User: A phenylalanine stands out at this site on a STAS domain-containing protein from Oxalobacteraceae, with both helices of an 85-residue minibinder gathered around it.

The target sequence: MCDTKQGVRLHLTLAQGDLILEGLAELPFKQVFELIGKLHHQAVEADGGQVAFVLSHAQLRLVLAALGELPFNRVQRLLHTLHGQIEAWRKLADAGETSLSEN

The starting binder: SREEREILRAMEALLDEYNRRQQEELRRVRRRARERRRRAGPAGAERIRREARARIVKILKALGLEFQREYSVLQRQLEAVRAAQ

Here is the predicted structure of the unmutated complex.
Amino acid sequence: MCDTKQGVRLHLTLAQGDLILEGLAELPFKQVFELIGKLHHQAVEADGGQVAFVLSHAQLRLVLAALGELPFNRVQRLLHTLHGQIEAWRKLADAGETSLSEN
Amino acid sequence: SREEREILRAMEALLDEYNRRQQEELRRVRRRARERRRRAGPAGAERIRREARARIVKILKALGLEFQREYSVLQRQLEAVRAAQ
């Protein structure tokens, strides 16, 4: 069964992925190199113009920090998209674990 | 062990090298973009900014791929040394 603590599942366009990478470029390579590799690797598996990114909570925080390095007007729509998908993911994870008691 | 410490130092040096290369490449792109904007004036400024941002993304992707190939070699060496102990 899928472990909801493994990561947050996001669906973004390649353009949205590139915007995240632009923000990551403003952070030290030592802090972001694993995330850069993950984003690039997962982007290769694009289907229909959308990419499914599976990020840990730490990686998601790093994405948000990266976007904070860019002018707000350039990242505002992506931030709204991320917020909505994170909330939707949490609701699906909660629904899938409604019987997470020991039974 | 001494071998383990040498590999860990090599991994740290590789991260430092790529951090320096990232900064250098970004400085170069931004300097060139600024010079181009001065020459082109306001009419071309936004196009030049967009081109610079696209170039930065390409550089980051390229550095990430190159780094991963080199770093994975060191990771395998470290695993081998630790397994031999």

How do they meet?

Model: That phenylalanine is target F29, and the binder's Y18, N19, Q22 and F67 surround it. Nearby, binder L60 rests on a hydrophobic patch, and salt bridges reach target D18, E26 and K30. All structures and binding changes here are computed, and none is confirmed by experiment. Residues belong to the binder unless marked as the target's, and each round starts from the incumbent, the best design so far.

User: What happens to binding with Y18→I, N19→S and K61→L?

Model: It is predicted to fall sharply. In the incumbent, Y18 and N19 lie against target F29, N19 hydrogen-bonds to its backbone, and K61 pairs with target D18. The variant has no reliable placement, so no single mutation can be blamed.

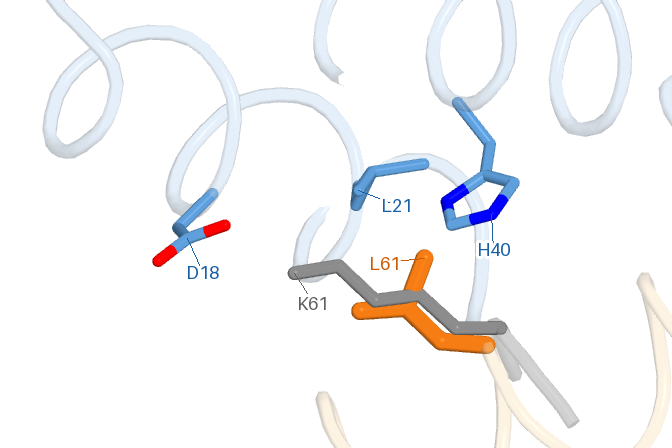
K61→L beside target D18, L21 and H40, with the old side chain gray, the new one orange and target residues blue. The close-ups each come from a single predicted structure, whose polar contacts are dashed; a bond that most other predictions lack is treated as absent in the text.

User: Any benefit from L26→Y?

Model: None, it's a predicted liability. L26 on helix 1 sits against target A25, whereas tyrosine only grazes it, and Q22 loses its hydrogen bond to that alanine's backbone. The ring may be too bulky to settle there.

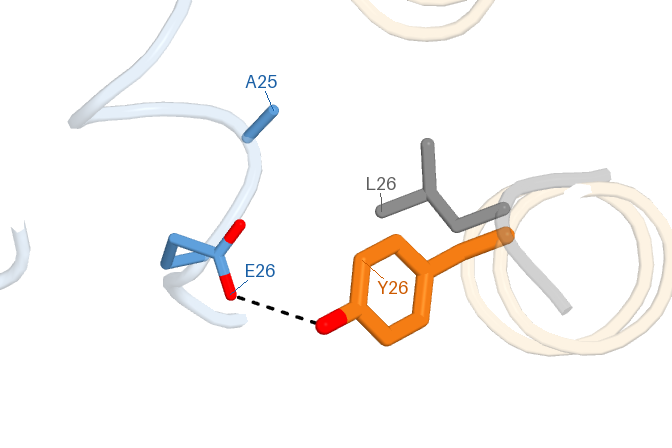
L26→Y near target A25 and E26.

User: Judge Q22→M, L63→H and Y71→V together: does binding drop?

Model: Yes, steeply in the prediction, leaving no dependable pose. Methionine cannot reproduce Q22's hydrogen bonds to the backbone of target A25, L27 and F29, and valine lacks Y71's reach toward target F33. L63 only brushes target F29, though any of the three could contribute.

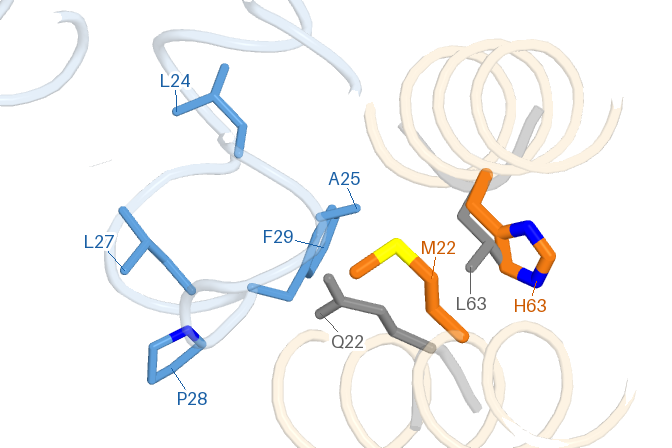
Q22→M and L63→H with target L24, A25, L27, P28 and F29.

User: What does E12→I do to binding?

Model: Predicted binding goes down. E12 on helix 1 forms a salt bridge with target K30, while isoleucine finds no lasting contact. Losing that charge pair is the likely cost.

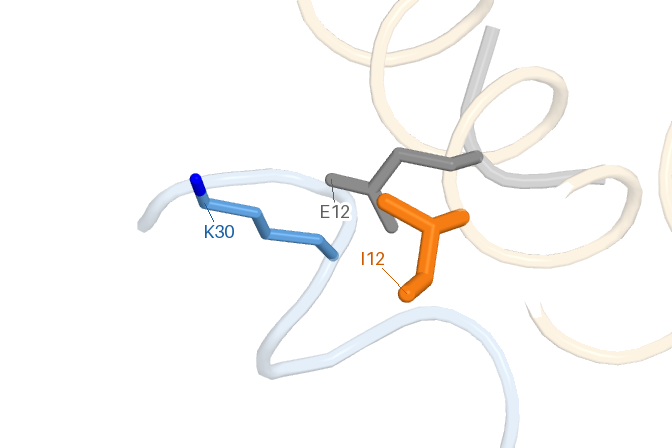
E12→I beside target K30.

User: Is anything gained from R30→Y, R53→Q and L60→D?

Model: No, a large loss is predicted, and the binder's position becomes uncertain. R30 normally pairs with target E26, R53 lies against target E22 and R74, and L60 covers target L21, L24, A25 and I36. Burying aspartate in that nonpolar patch is plausibly costly, but this round doesn't isolate it.

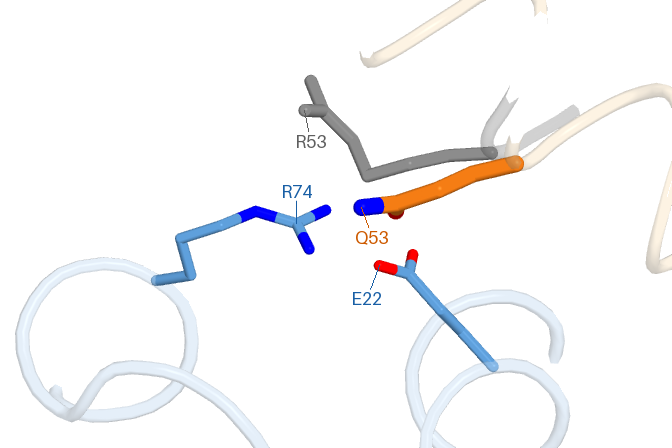
R53→Q near target E22 and R74, with the variant overlaid on the incumbent's pose.

User: Does binding drop with R53→K alone?

Model: Yes, it is predicted to plunge, with no convincing complex. Lysine keeps the positive charge at this helix 2 position, so charge alone seems insufficient. Arginine's longer reach and flat guanidinium group may fit against target E22 and R74, despite the latter's like charge.

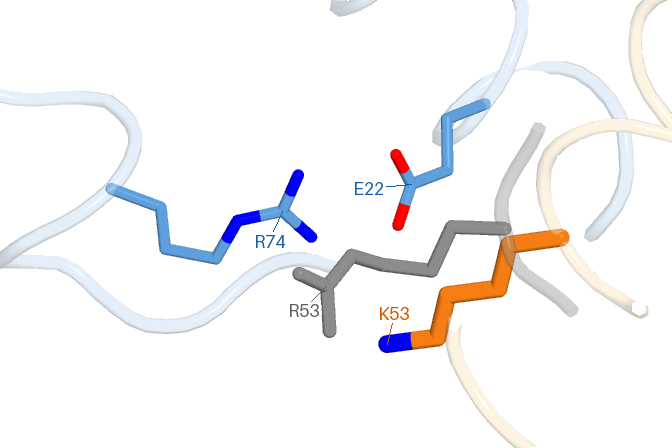
R53→K with target E22 and R74.

User: What happens with N19→I?

Model: Expected binding falls a long way, and no pose is trustworthy. N19 on helix 1 hydrogen-bonds to the backbone of target F29. Isoleucine's side chain cannot, which suggests that hydrophobic contact is no substitute here.

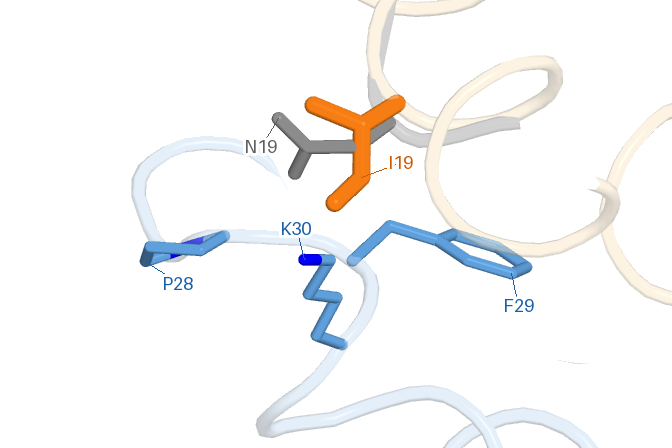
N19→I near target P28, F29 and K30, with the variant overlaid on the incumbent's pose.

User: Any benefit from R53→K, L65→I and F67→Y?

Model: None, the set is a severe predicted liability with no settled placement. In the incumbent, L65 touches target H40, and F67 meets target F29 and F33. R53→K is very damaging alone, so this says little about its companions.

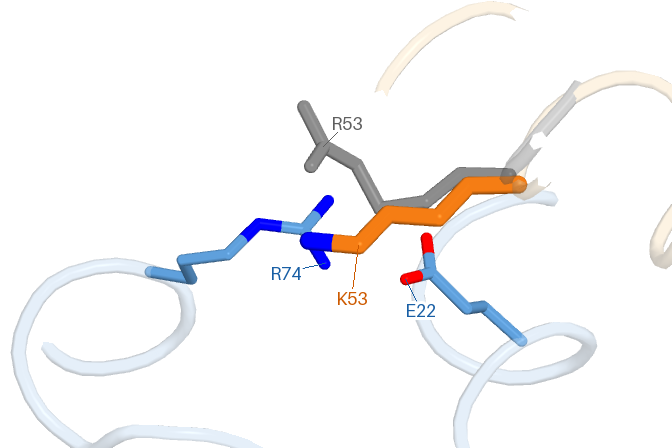
R53→K shown against target E22 and R74.

User: Judge V57→I: does binding drop?

Model: Yes, modelled binding drops. V57 on helix 2 fits against target D18, L21 and E22. Isoleucine loses target L21, and Q22 loses all three of its backbone hydrogen bonds, although L15 gains contact with target F29. The extra carbon may nudge the whole binder out of position.

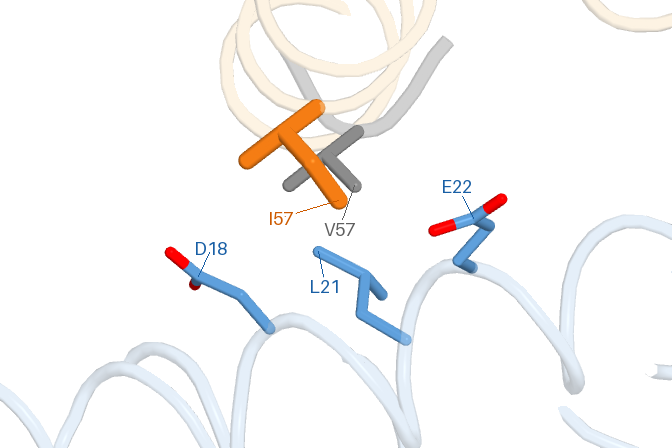
V57→I among target D18, L21 and E22.

User: What happens to binding with N19→D?

Model: It is predicted to go up. Aspartate keeps both the packing and the backbone hydrogen bond with target F29, while Q22 loses its own bond to that residue. The contacts don't explain the gain, though a carboxylate may accept the hydrogen bond more strongly. The incumbent now carries D19.

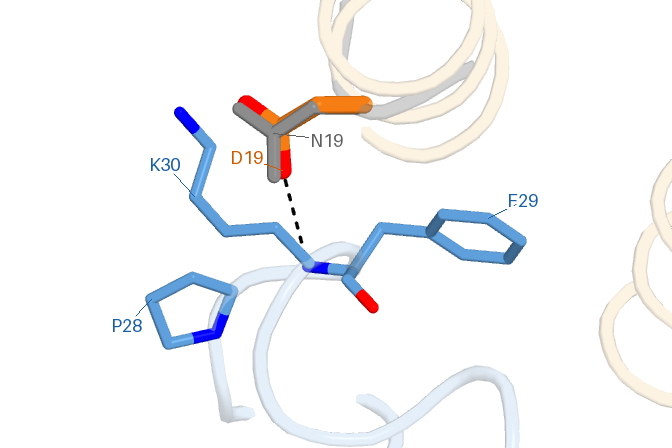
N19→D beside target P28, F29 and K30.

User: Do E12→Q, Q22→F and R53→E bring any benefit?

Model: No, they bring a heavy predicted loss and no credible pose. They remove the charges that pair E12 with target K30 and R53 with target E22, along with the amide that bonds Q22 to target A25 and L27. Glutamate might also repel target E22, but these effects can't be separated.

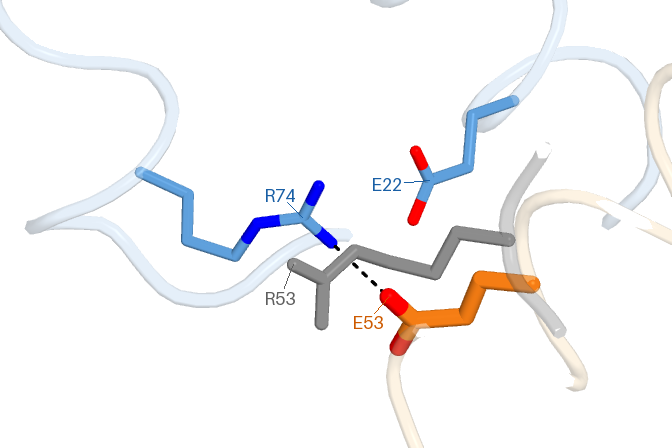
R53→E near target E22 and R74.

User: Does binding drop with G64→N?

Model: No, predicted binding climbs greatly. Glycine on helix 2 hardly reaches target I36. Asparagine rests against it and hydrogen-bonds to the backbone of target F33 and G37. That new anchor apparently outweighs Q22 losing its bonds to target A25 and L27 and its packing against target F29. N64 joins the incumbent.

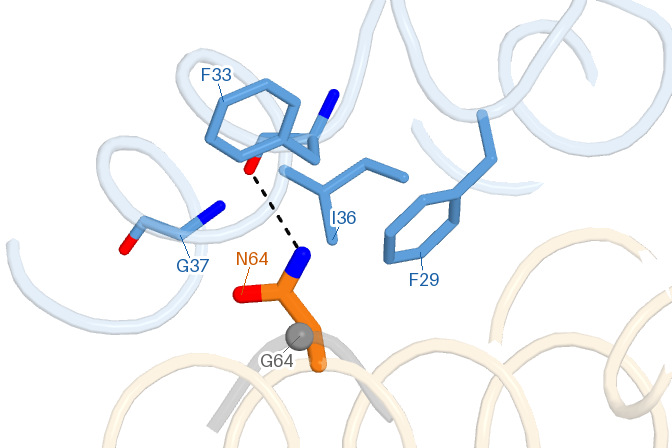
G64→N with target F29, F33, I36 and G37.

User: What happens with D19→A, I56→L and K61→R?

Model: Computed binding goes far down. Alanine still touches target F29 but loses the backbone hydrogen bond. Position 56 stays marginal, and arginine keeps the salt bridge to target D18 while leaving target H40. Elsewhere, L60 loses target I36, and N64 loses its bond to target F33. Blaming alanine would fit the N19→I result, but remains an inference.

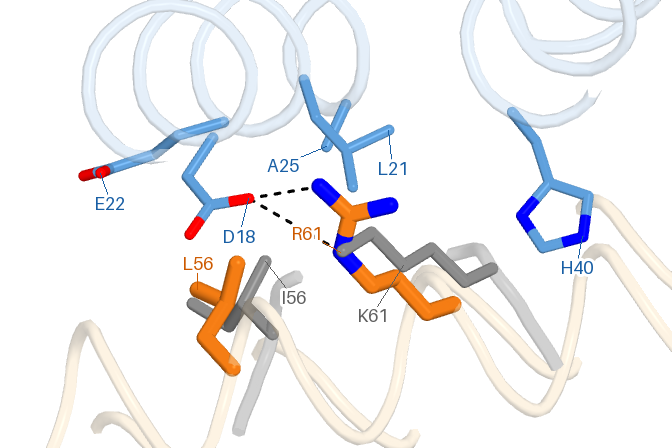
K61→R and I56→L with target D18, L21, E22, A25 and H40.

User: Any benefit from L15→F?

Model: Neither benefit nor harm is predicted. Both side chains contact target F29, K30 and F33 from helix 1, and the variant loses D16's salt bridge to target K30. The larger ring reaches no new partner, and the incumbent keeps leucine.

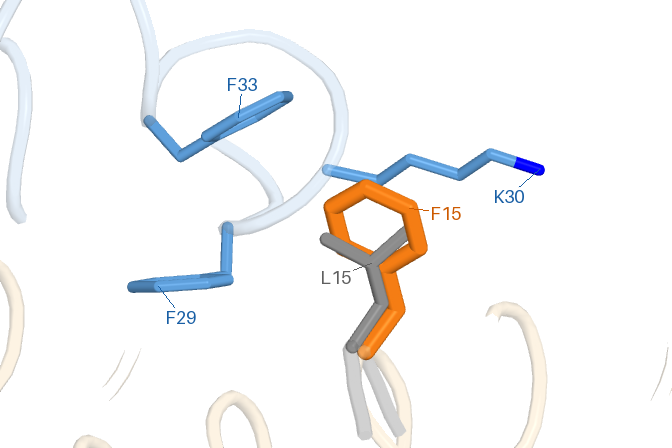
L15→F beside target F29, K30 and F33.

User: Judge Y18→F, Q22→K and K61→L: does binding drop?

Model: No, it is predicted to climb. F18 keeps a ring against target F29. Q22 makes only glancing contact in the incumbent, whereas lysine restores hydrogen bonds to the backbone of target A25 and L27. L61 retains contact with target L21 and H40 but gives up the salt bridge to target D18, and D16's bridge to target K30 also goes.

All three mutations carry forward, with none individually credited. K61→L also appears in the first round, so its effect may depend on its company.

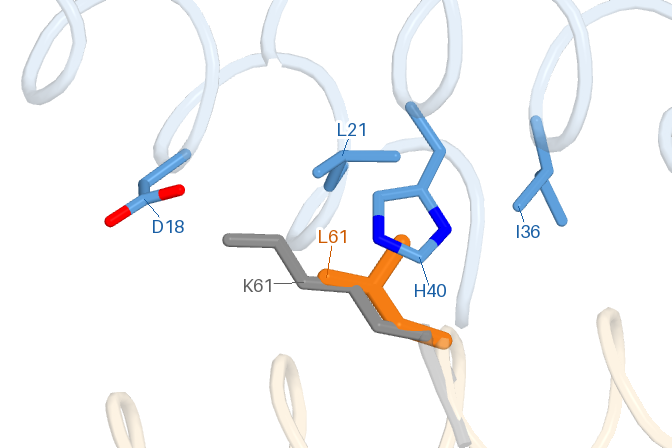
K61→L with target D18, L21, I36 and H40.

User: What does V57→A do to binding?

Model: It is expected to fall markedly. Alanine keeps target L21 but no longer reaches target E22, and R53's new salt bridge to that glutamate apparently doesn't compensate. Since isoleucine also fares worse, this spot seems sized for valine.

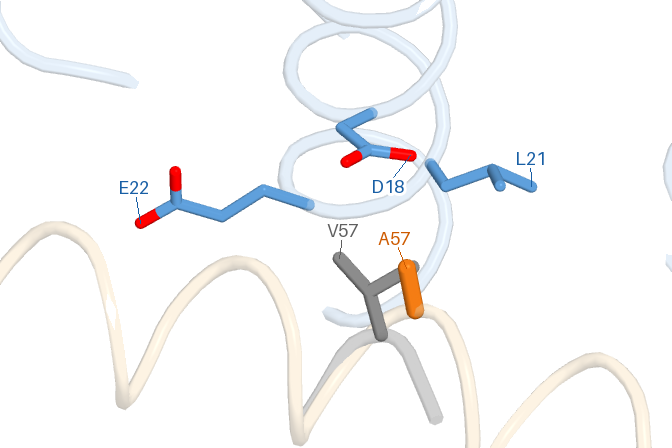
V57→A among target D18, L21 and E22.

User: Is there any gain from Q68→D?

Model: None, it's a predicted setback. Q68 on helix 2 only skims target F33, aspartate makes no stable contact, and L15 loses its contact with target F29. Repulsion from nearby target E34 is possible, though the contacts don't establish it.

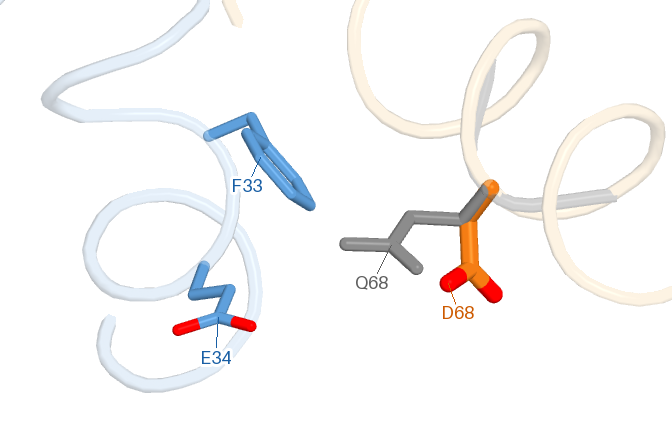
Q68→D near target F33 and E34.

User: Which design is best overall?

Model: The incumbent carrying Y18→F, N19→D, Q22→K, K61→L and G64→N. It is predicted to bind far better than the start, with a confidently modelled interface.

Its sequence: SREEREILRAMEALLDEFDRRKQEELRRVRRRARERRRRAGPAGAERIRREARARIVKILLALNLEFQREYSVLQRQLEAVRAAQ

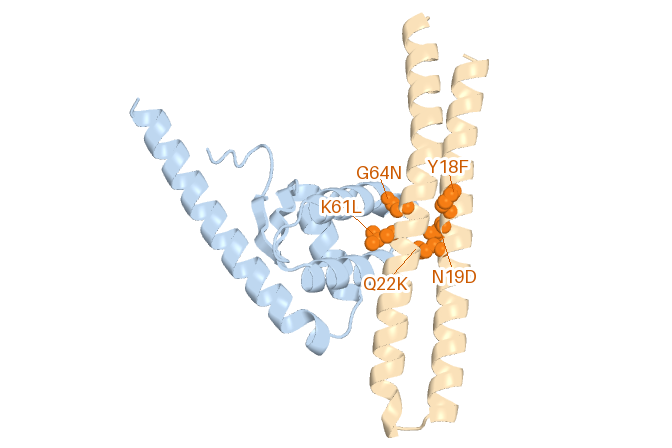
The whole final complex, with the target pale blue, the binder pale orange and side chains that differ from the start as orange spheres.

User: What does this target want from a binder?

Model: The predictions favor hydrophobic cover combined with hydrogen bonds to the target's backbone. Nonpolar and aromatic side chains at L15, F18, F67 and Y71 surround target F29 and F33. L26, V57, L60, L61 and L65 cover the surface formed by target L21, A25, I36 and H40.

Among the polar anchors, the best supported are aspartate at 19, bonding to target F29, and asparagine at 64, bonding to target F33 and G37. Lysine at 22 supplies a donor for target A25 and L27, though it is favored only as part of a combination. Position 53 prefers arginine, even over lysine.

Salt bridges appear to vary in importance. R30 keeps its pairing with target E26, and replacing E12 with isoleucine hurts early on, yet the best design does without bridges to target D18 or K30.

The predictions argue against a nonpolar residue at 19, tyrosine at 26, either enlarging or shrinking V57, and aspartate at 68. A charge at 60 also looks risky, although that evidence comes from a combined mutation round.